The target was an M23 family metallopeptidase from Streptomycetaceae.

Target sequence: MTFTTTMLLTLLTAALLTTAPALGGALPAPAPARGCTAERCWPVPGPGVRGRPVILRAFEPPPTPWAAGHRGVDLWAAPGTPVRAAAAGEVIFTGEVGGIPVVVIGLPGGLRTTYEPVRATVPRGTRVTAGQQVGLLASGLPHCPGPCLHWGLLRGEVYLDPLTLLPPALRRSGPSRLLPPPEYGPLTRRPAPGGRPGRLRAGPW

Starting binder sequence: MIFKKDDGAVTSTVDLEKRKVTFDSFGHRLTLPIRSYEILDDDTVRVTYVSDSRSQPLEARRVR

The two are predicted to dock like this:
Amino acid sequence: MTFTTTMLLTLLTAALLTTAPALGGALPAPAPARGCTAERCWPVPGPGVRGRPVILRAFEPPPTPWAAGHRGVDLWAAPGTPVRAAAAGEVIFTGEVGGIPVVVIGLPGGLRTTYEPVRATVPRGTRVTAGQQVGLLASGLPHCPGPCLHWGLLRGEVYLDPLTLLPPALRRSGPSRLLPPPEYGPLTRRPAPGGRPGRLRAGPW
Amino acid sequence: MIFKKDDGAVTSTVDLEKRKVTFDSFGHRLTLPIRSYEILDDDTVRVTYVSDSRSQPLEARRVR
């Protein structure tokens, strides 16, 4: 009689490996993507708090339709950067305007957003959610000193500030939690005040 | 003093001695002046950098 006891222990061990509990209700909803809330996104990533991009030039409404101004917001971004819809809507235009690739997304309330220079990665008629990629940033806007996204908001023929699409929490600066600093030597010197002559004791060493 | 923030898409480098911040995204660099800063602790700075004559906030951490 030299069987059975050892095999029962191995079967019980194998059964335990297959019974990991499902934690279906315990997991929190995933955090929104960086630069986004559930319903609104920055169209390009950035280094700021909550992914705020570098704003190169803010909206400056022209006082009349023909006057000088800035009819959108310029966001610094590298060519090839994925460009995301700032809000849910429908892609109503893709193509070139004056040799510049443009994407336009229609929003509720007679609004539309514009994205240039952007080569569309979705066709006209595509319904998009906030944060869904709609294209890739192209190079060469004439009015930017380097690569940028020109982001616009319109109702009819009236230009509006596209930042008004974003909730204050997404636009606002605030303390971010940073990575722990690298461990370096403890030889932190006091900032030299620089402006005072050497003390009498310190002068001749 | 050099402080950095890296969020995967953009690396930010703060040089308080030169009063500049440099952003790097896919090898493209942009350097902007710092208007003001506040040292929050030994490892953390909050800066306000200037673009288009307007101030924008950034927090970065020390690299020694």

None of these binders was made or assayed; every structure and binding effect is a prediction.

## Trial 1: Lys5

The binder mutation p.Lys5Gln removed a positive charge from strand 1. The starting design could not be placed reliably, so the lysine's contacts were unknown. The variant came out ahead in the prediction and became the parent, the design on which further mutations were made. Gln5 rested against target Pro47, where a shorter, neutral side chain may have fitted more easily.

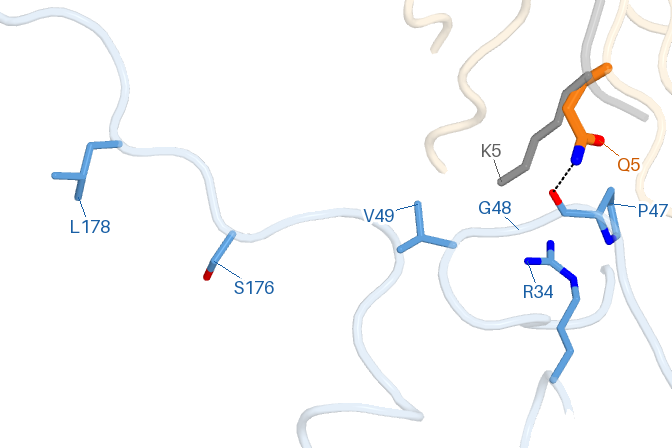
Binder p.Lys5Gln near target Arg34, Pro47 and Val49, with the old side chain gray, the new one orange and target residues blue. In every panel, a dashed line is a polar contact in that particular model; the text counts only contacts that most of the models share.

## Trial 2: Arg54

In strand 7, p.Arg54Trp replaced an arginine that touched target Ala58. The mutation was expected to reduce affinity and was dropped. No reliable pose remained, perhaps because the rigid indole could not fit where the flexible arginine had.

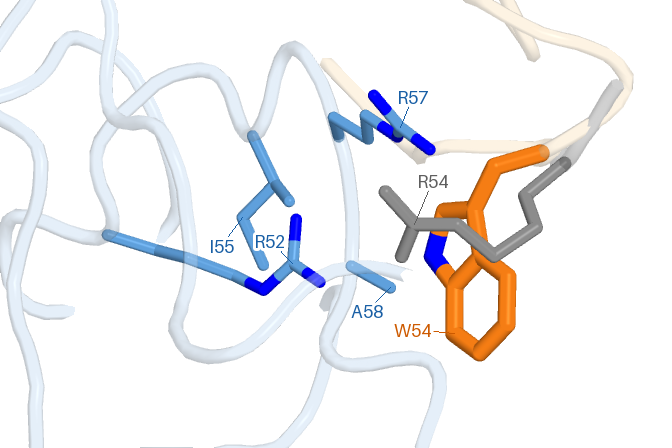
Binder p.Arg54Trp laid onto the parent's pose, near target Ile55, Arg57 and Ala58.

## Trial 3: Tyr49 and Arg54

This trial paired p.Tyr49Trp in strand 6 with p.Arg54Tyr. The old residues contacted target Val54 and Ala58, respectively. By the model, the pair was far less likely to bind, and the parent stayed. The binder's placement became uncertain; either new ring could have crowded the interface.

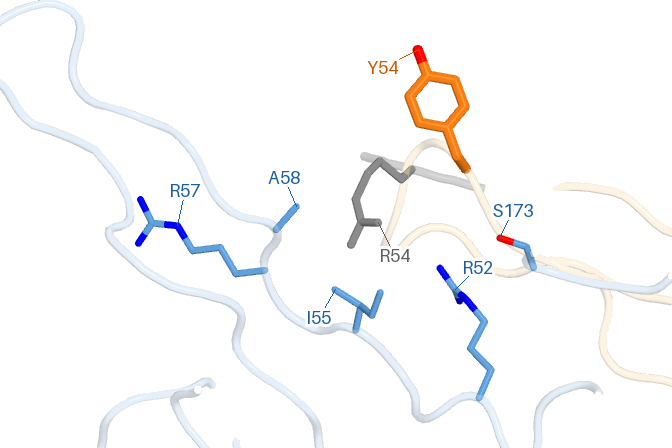
Binder p.Arg54Tyr laid onto the parent's pose, beside target Arg52, Ile55 and Ala58.

## Trial 4: His28 and Gln56

The mutations were p.His28Phe and p.Gln56Phe. His28, in strand 4, lay against target Ala78, Pro79 and Pro147. Gln56, in strand 7, hydrogen-bonded to target Arg52 and the Ile55 backbone. Predicted binding was essentially unchanged, and neither mutation was kept.

Phe28 retained the histidine's partners, while Phe56 lay along target Ile55 through Ala58. In the shifted pose, binder Ser51 hydrogen-bonded to the target Leu56 backbone, and the binder Pro57 backbone to target Arg52. These gains may have offset the glutamine's lost bonds.

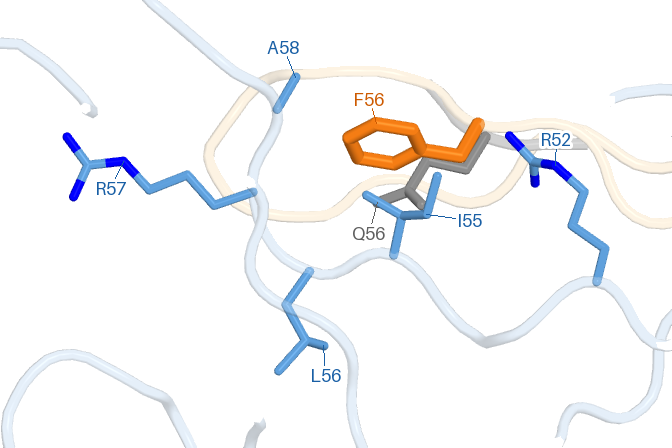
Binder p.Gln56Phe near target Arg52 and Ile55 through Ala58, with the parent laid onto the new pose.

## Trial 5: Arg54

With p.Arg54Phe, a phenyl ring replaced the arginine beside target Ala58. It was predicted to diminish binding sharply and was discarded. The model found no dependable complex. All three aromatic replacements had now fared poorly, two of them alone, suggesting that rings suited this site badly.

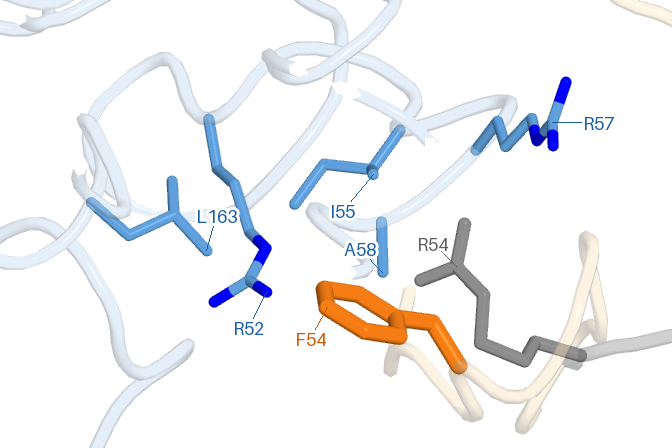
Binder p.Arg54Phe with target Ile55, Arg57, Ala58 and Leu163.

## Trial 6: Ser51

In strand 6, p.Ser51Phe replaced a serine hydrogen-bonded to the target Ile55 backbone. The variant came out far behind in the prediction, so the parent stood. It had no trustworthy pose. Phenylalanine lacks the hydroxyl and was probably too large to sit so near the target's main chain.

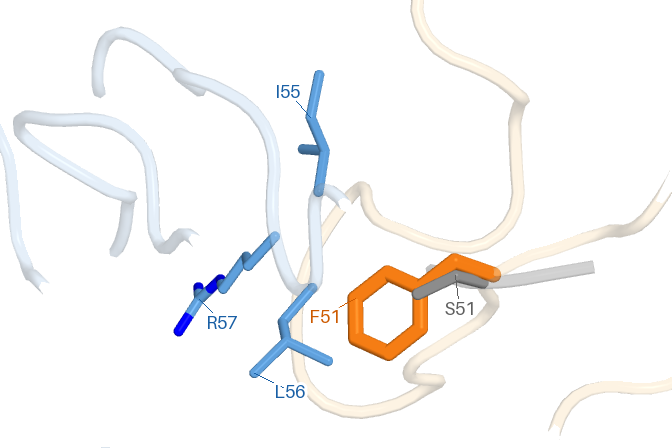
Binder p.Ser51Phe laid onto the parent's pose, beside target Ile55, Leu56 and Arg57.

## Trial 7: His28 and Pro57

Here p.His28Tyr accompanied p.Pro57Asp. The histidine touched target Ala78, Pro79 and Pro147, and the strand 7 proline touched target Ser173 and Gly174. The pair was expected to enhance affinity, and this variant became the parent.

The pose shifted, with Tyr28 covering the same patch. Asp57 touched target Ser173 and formed a backbone-to-backbone hydrogen bond with target Val49. Replacing proline frees a backbone amide and relaxes the chain, which may have helped, although neither mutation was tried alone.

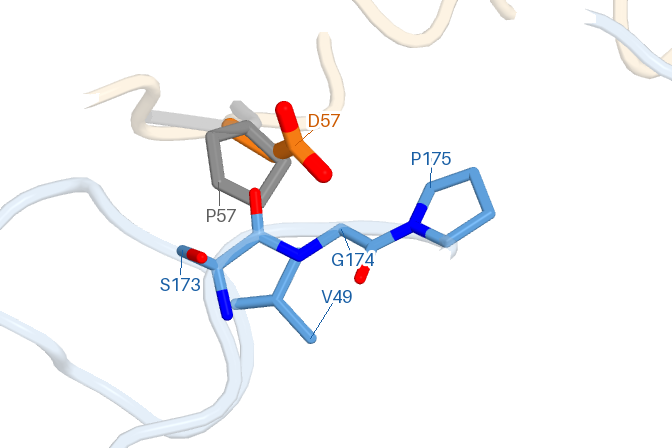
Binder p.Pro57Asp near target Val49, Ser173 and Gly174, with the previous parent laid onto the new pose.

## Trial 8: Gln5

The mutation p.Gln5Ser shortened the side chain resting on target Pro47. The prediction came out about level, and glutamine was retained. The binder moved, and Ser5 made no consistent contact. The gain in trial 1 may therefore have owed more to removing lysine than to adding glutamine.

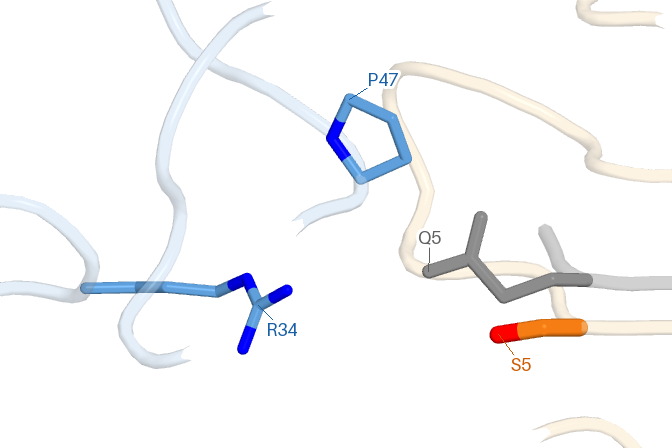
Binder p.Gln5Ser with target Arg34 and Pro47.

## Trial 9: Ser25 and Leu30

Both p.Ser25Ile in strand 3 and p.Leu30Phe in strand 4 enlarged residues lying against target Trp76. Together they were predicted to diminish binding greatly, and neither was carried forward. The binder could no longer be positioned with confidence, possibly because there was little spare room around the tryptophan.

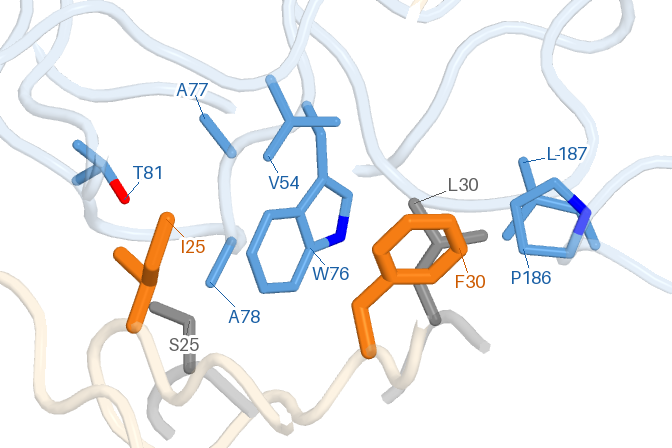
Binder p.Ser25Ile and p.Leu30Phe near target Val54, Trp76 and Ala78.

## Trial 10: Asp24 and Tyr37

This variant combined p.Asp24Ile in strand 3 with p.Tyr37Lys in strand 5. Asp24 only grazed target Trp76, and Tyr37 had no stable target partner. By the model, it was about as likely to bind as the parent, which stayed. In an altered pose, Ile24 remained peripheral, and Lys37 reached target Trp205 without evident benefit.

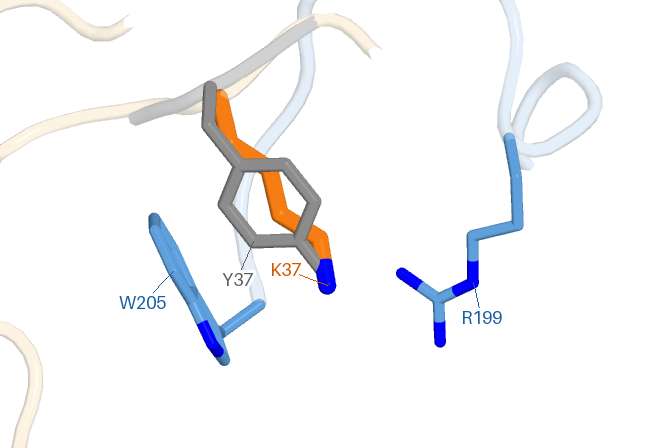
Binder p.Tyr37Lys near target Arg199 and Trp205, with the parent laid onto the new pose.

## Trial 11: Asp52

The loop mutation p.Asp52Ser replaced an aspartate that contacted target Arg57 and hydrogen-bonded to the target Ala58 backbone. It was expected to reduce affinity substantially and was dropped. The pose changed, leaving Ser52 just brushing target Leu56 and Arg57. Serine probably lacked the reach and negative charge that suited this site.

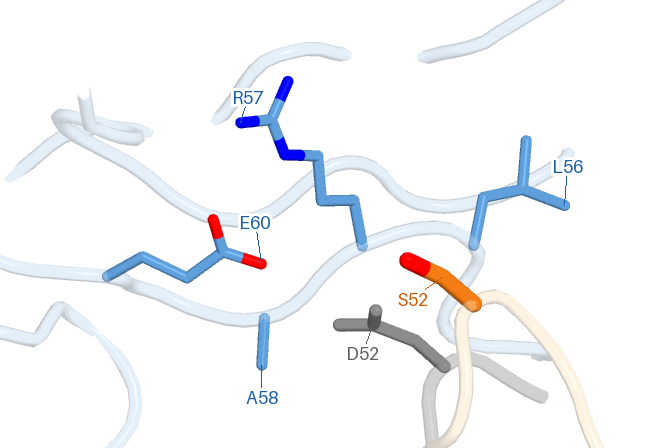
Binder p.Asp52Ser with target Leu56, Arg57 and Ala58.

## Trial 12: Arg54

With p.Arg54Leu, the arginine against target Ala58 became a branched aliphatic residue. This design came out far ahead in the prediction and became the parent.

Leu54 settled against target Ile55 as the pose shifted. Binder Ser51 moved its hydrogen bond from the backbone of target Ile55 to that of Leu56, while binder Asp52 lost its contacts with target Arg57 and Ala58. Leucine plausibly supplied hydrophobic contact without a ring's bulk. Removing positive charge near the target's arginines seemed insufficient alone, since the aromatic mutations had also done that, albeit on an earlier parent.

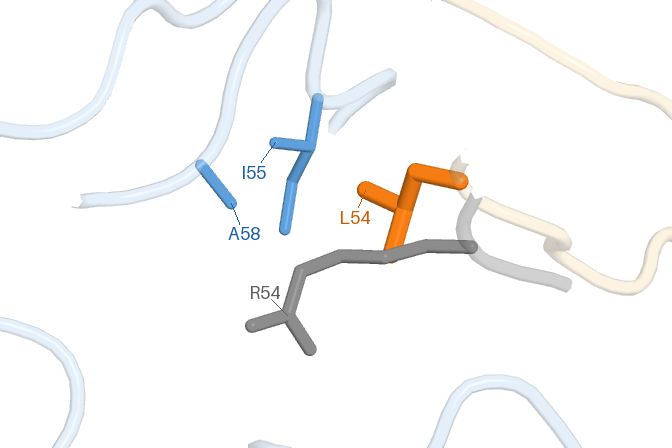
Binder p.Arg54Leu with target Ile55 and Ala58.

## Trial 13: Ala9 and Glu59

Next came p.Ala9Gln and p.Glu59Tyr. The loop alanine touched target Pro45, whereas the strand 7 glutamate had no lasting contact. The combination was predicted to boost binding, and both mutations entered the parent.

Gln9 scarcely reached target Pro45, but Tyr59 leaned on target Val49. With the binder repositioned, its Gln5 hydrogen-bonded to the target Pro47 backbone and its Asp52 regained target Arg57. The ring's hydrophobic contact offered one explanation, though the two mutations' effects were not separated.

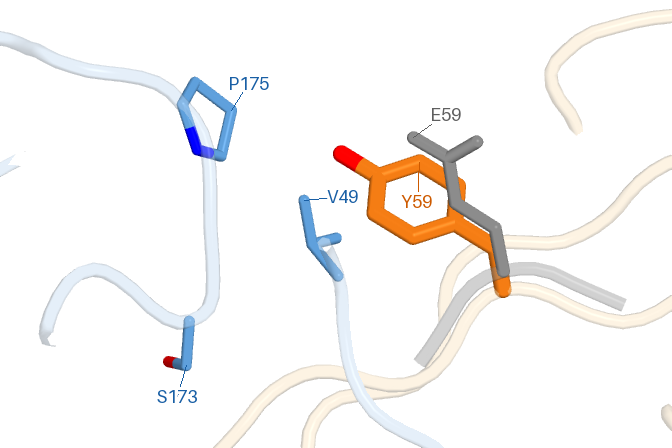
Binder p.Glu59Tyr with target Val49, Ser173 and Pro175.

## Trial 14: Phe23 and Tyr28

Two aromatic positions changed through p.Phe23Tyr and p.Tyr28Gln. Phe23, in strand 3, sat among target Pro47, Val54 and Trp76, while Tyr28 covered target Ala78, Pro79 and Pro147. The variant was much less likely to bind, by the model, and was set aside. No convincing pose emerged. A hydroxyl in the first nonpolar patch, or a ring lost from the second, could have been responsible.

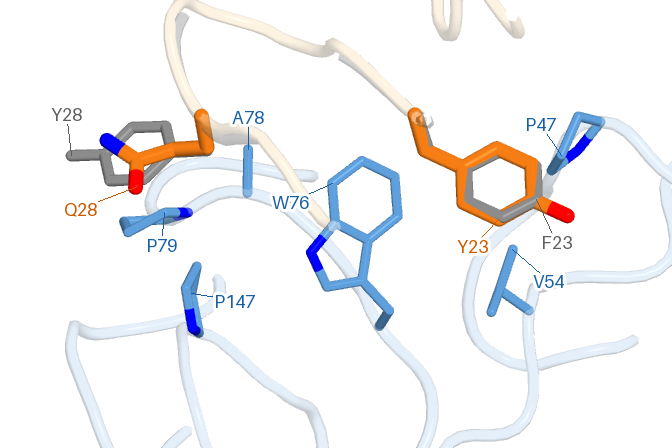
Binder p.Phe23Tyr and p.Tyr28Gln laid onto the parent's pose, near target Pro47, Val54, Trp76 and Pro79.

## Trial 15: Asp24 and Tyr28

The mutations p.Asp24Ala and p.Tyr28Leu replaced the aspartate skimming target Trp76 and the ring over target Ala78, Pro79 and Pro147. They came out behind in the prediction and were not kept. Ala24 stayed marginal, Leu28 missed target Pro79, and the shifted pose cost binder Gln5 its hydrogen bond. Leucine may have covered this patch less fully than a flat ring.

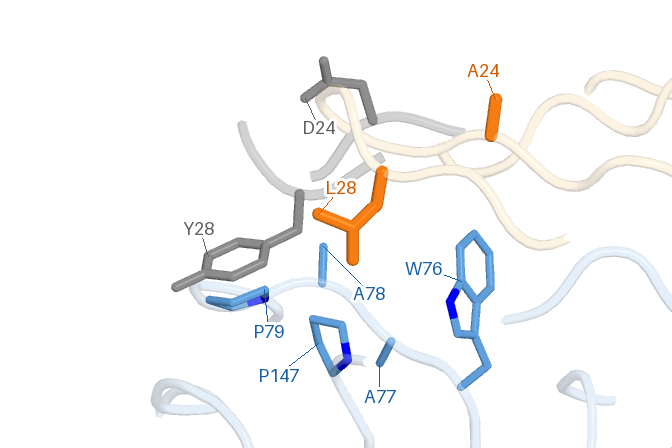
Binder p.Asp24Ala and p.Tyr28Leu with target Trp76, Ala78, Pro79 and Pro147.

## Trial 16: Asp24

On its own, p.Asp24Leu changed the residue at the fringe of target Trp76. Expected affinity hardly moved, and the parent was retained. Leu24 likewise made only glancing contact, suggesting a tolerant position. As the pose adjusted, binder Tyr59 gained target Pro175 and binder Gln5 lost its hydrogen bond.

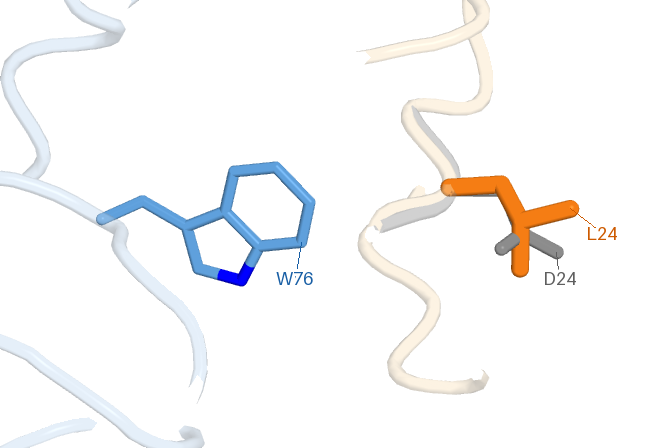
Binder p.Asp24Leu beside target Trp76.

## Trial 17: Gln56 and Tyr59

Strand 7 received p.Gln56Tyr and p.Tyr59Gln. Gln56 hydrogen-bonded to target Arg52 and the Ile55 backbone, and Tyr59 touched target Val49. The swap was predicted to diminish binding markedly, so the parent stood.

Both new residues kept those neighbours, but Tyr56 made neither hydrogen bond. In the rearranged complex, binder Gln5 lost its bond, binder Tyr49 left target Val54, and binder Ser51 no longer nestled against target Leu56. New hydrogen bonds from binder Ser51 and Asp57 to target Ile55 and Arg52, respectively, apparently did not compensate.

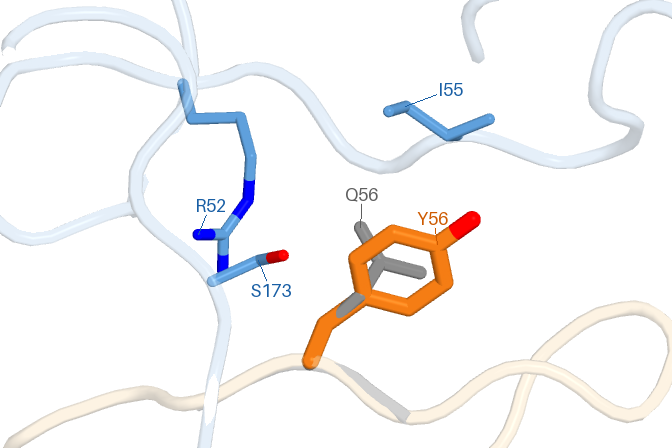
Binder p.Gln56Tyr near target Arg52, Ile55 and Ser173, with the parent laid onto the new pose.

## The final design

The best design came from trial 13 and carried p.Lys5Gln, p.Ala9Gln, p.His28Tyr, p.Arg54Leu, p.Pro57Asp and p.Glu59Tyr. It came out far ahead of the start in the prediction, with a confidently modelled interface.

Final binder sequence: MIFKQDDGQVTSTVDLEKRKVTFDSFGYRLTLPIRSYEILDDDTVRVTYVSDSLSQDLYARRVR

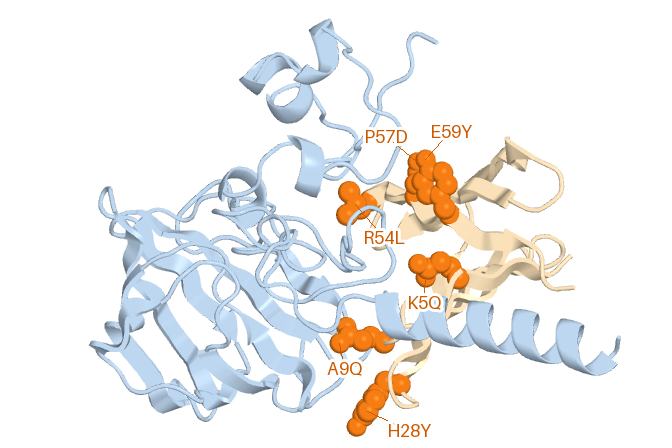
The final complex, with the target pale blue, the binder pale orange and side chains that differ from the start as orange spheres.

## What the predictions favored

Along target Arg52 to Ala58, the predictions favored hydrogen bonds beside compact hydrophobic contact. The binder supplied a small hydroxyl at Ser51, an aliphatic side chain at Leu54 and a carboxylate at Asp52, which ended in a salt bridge with target Arg57. Binder Gln56 added hydrogen bonds, although phenylalanine was tolerated there in one pairing.

The target's nonpolar patches were best served by binder Phe23, Ser25 and Leu30 around target Trp76, binder Tyr49 on target Val54, and a ring at binder position 28 over target Pro79 and Pro147. Binder Asp57 and Tyr59 were favored too, each as part of a pair. Binder position 5 accepted either neutral polar residue tried, and position 24 appeared permissive. A salt bridge from binder Asp7 to target Arg34 was modelled but never probed.

In the binder, the predictions argued against lysine at 5, large rings at 51 or 54, and serine at 52. Less certainly, because the mutations came in pairs, they also disfavored extra bulk at 25, 30 or 49, tyrosine at 23 or 56, and losing the ring at 28 or 59.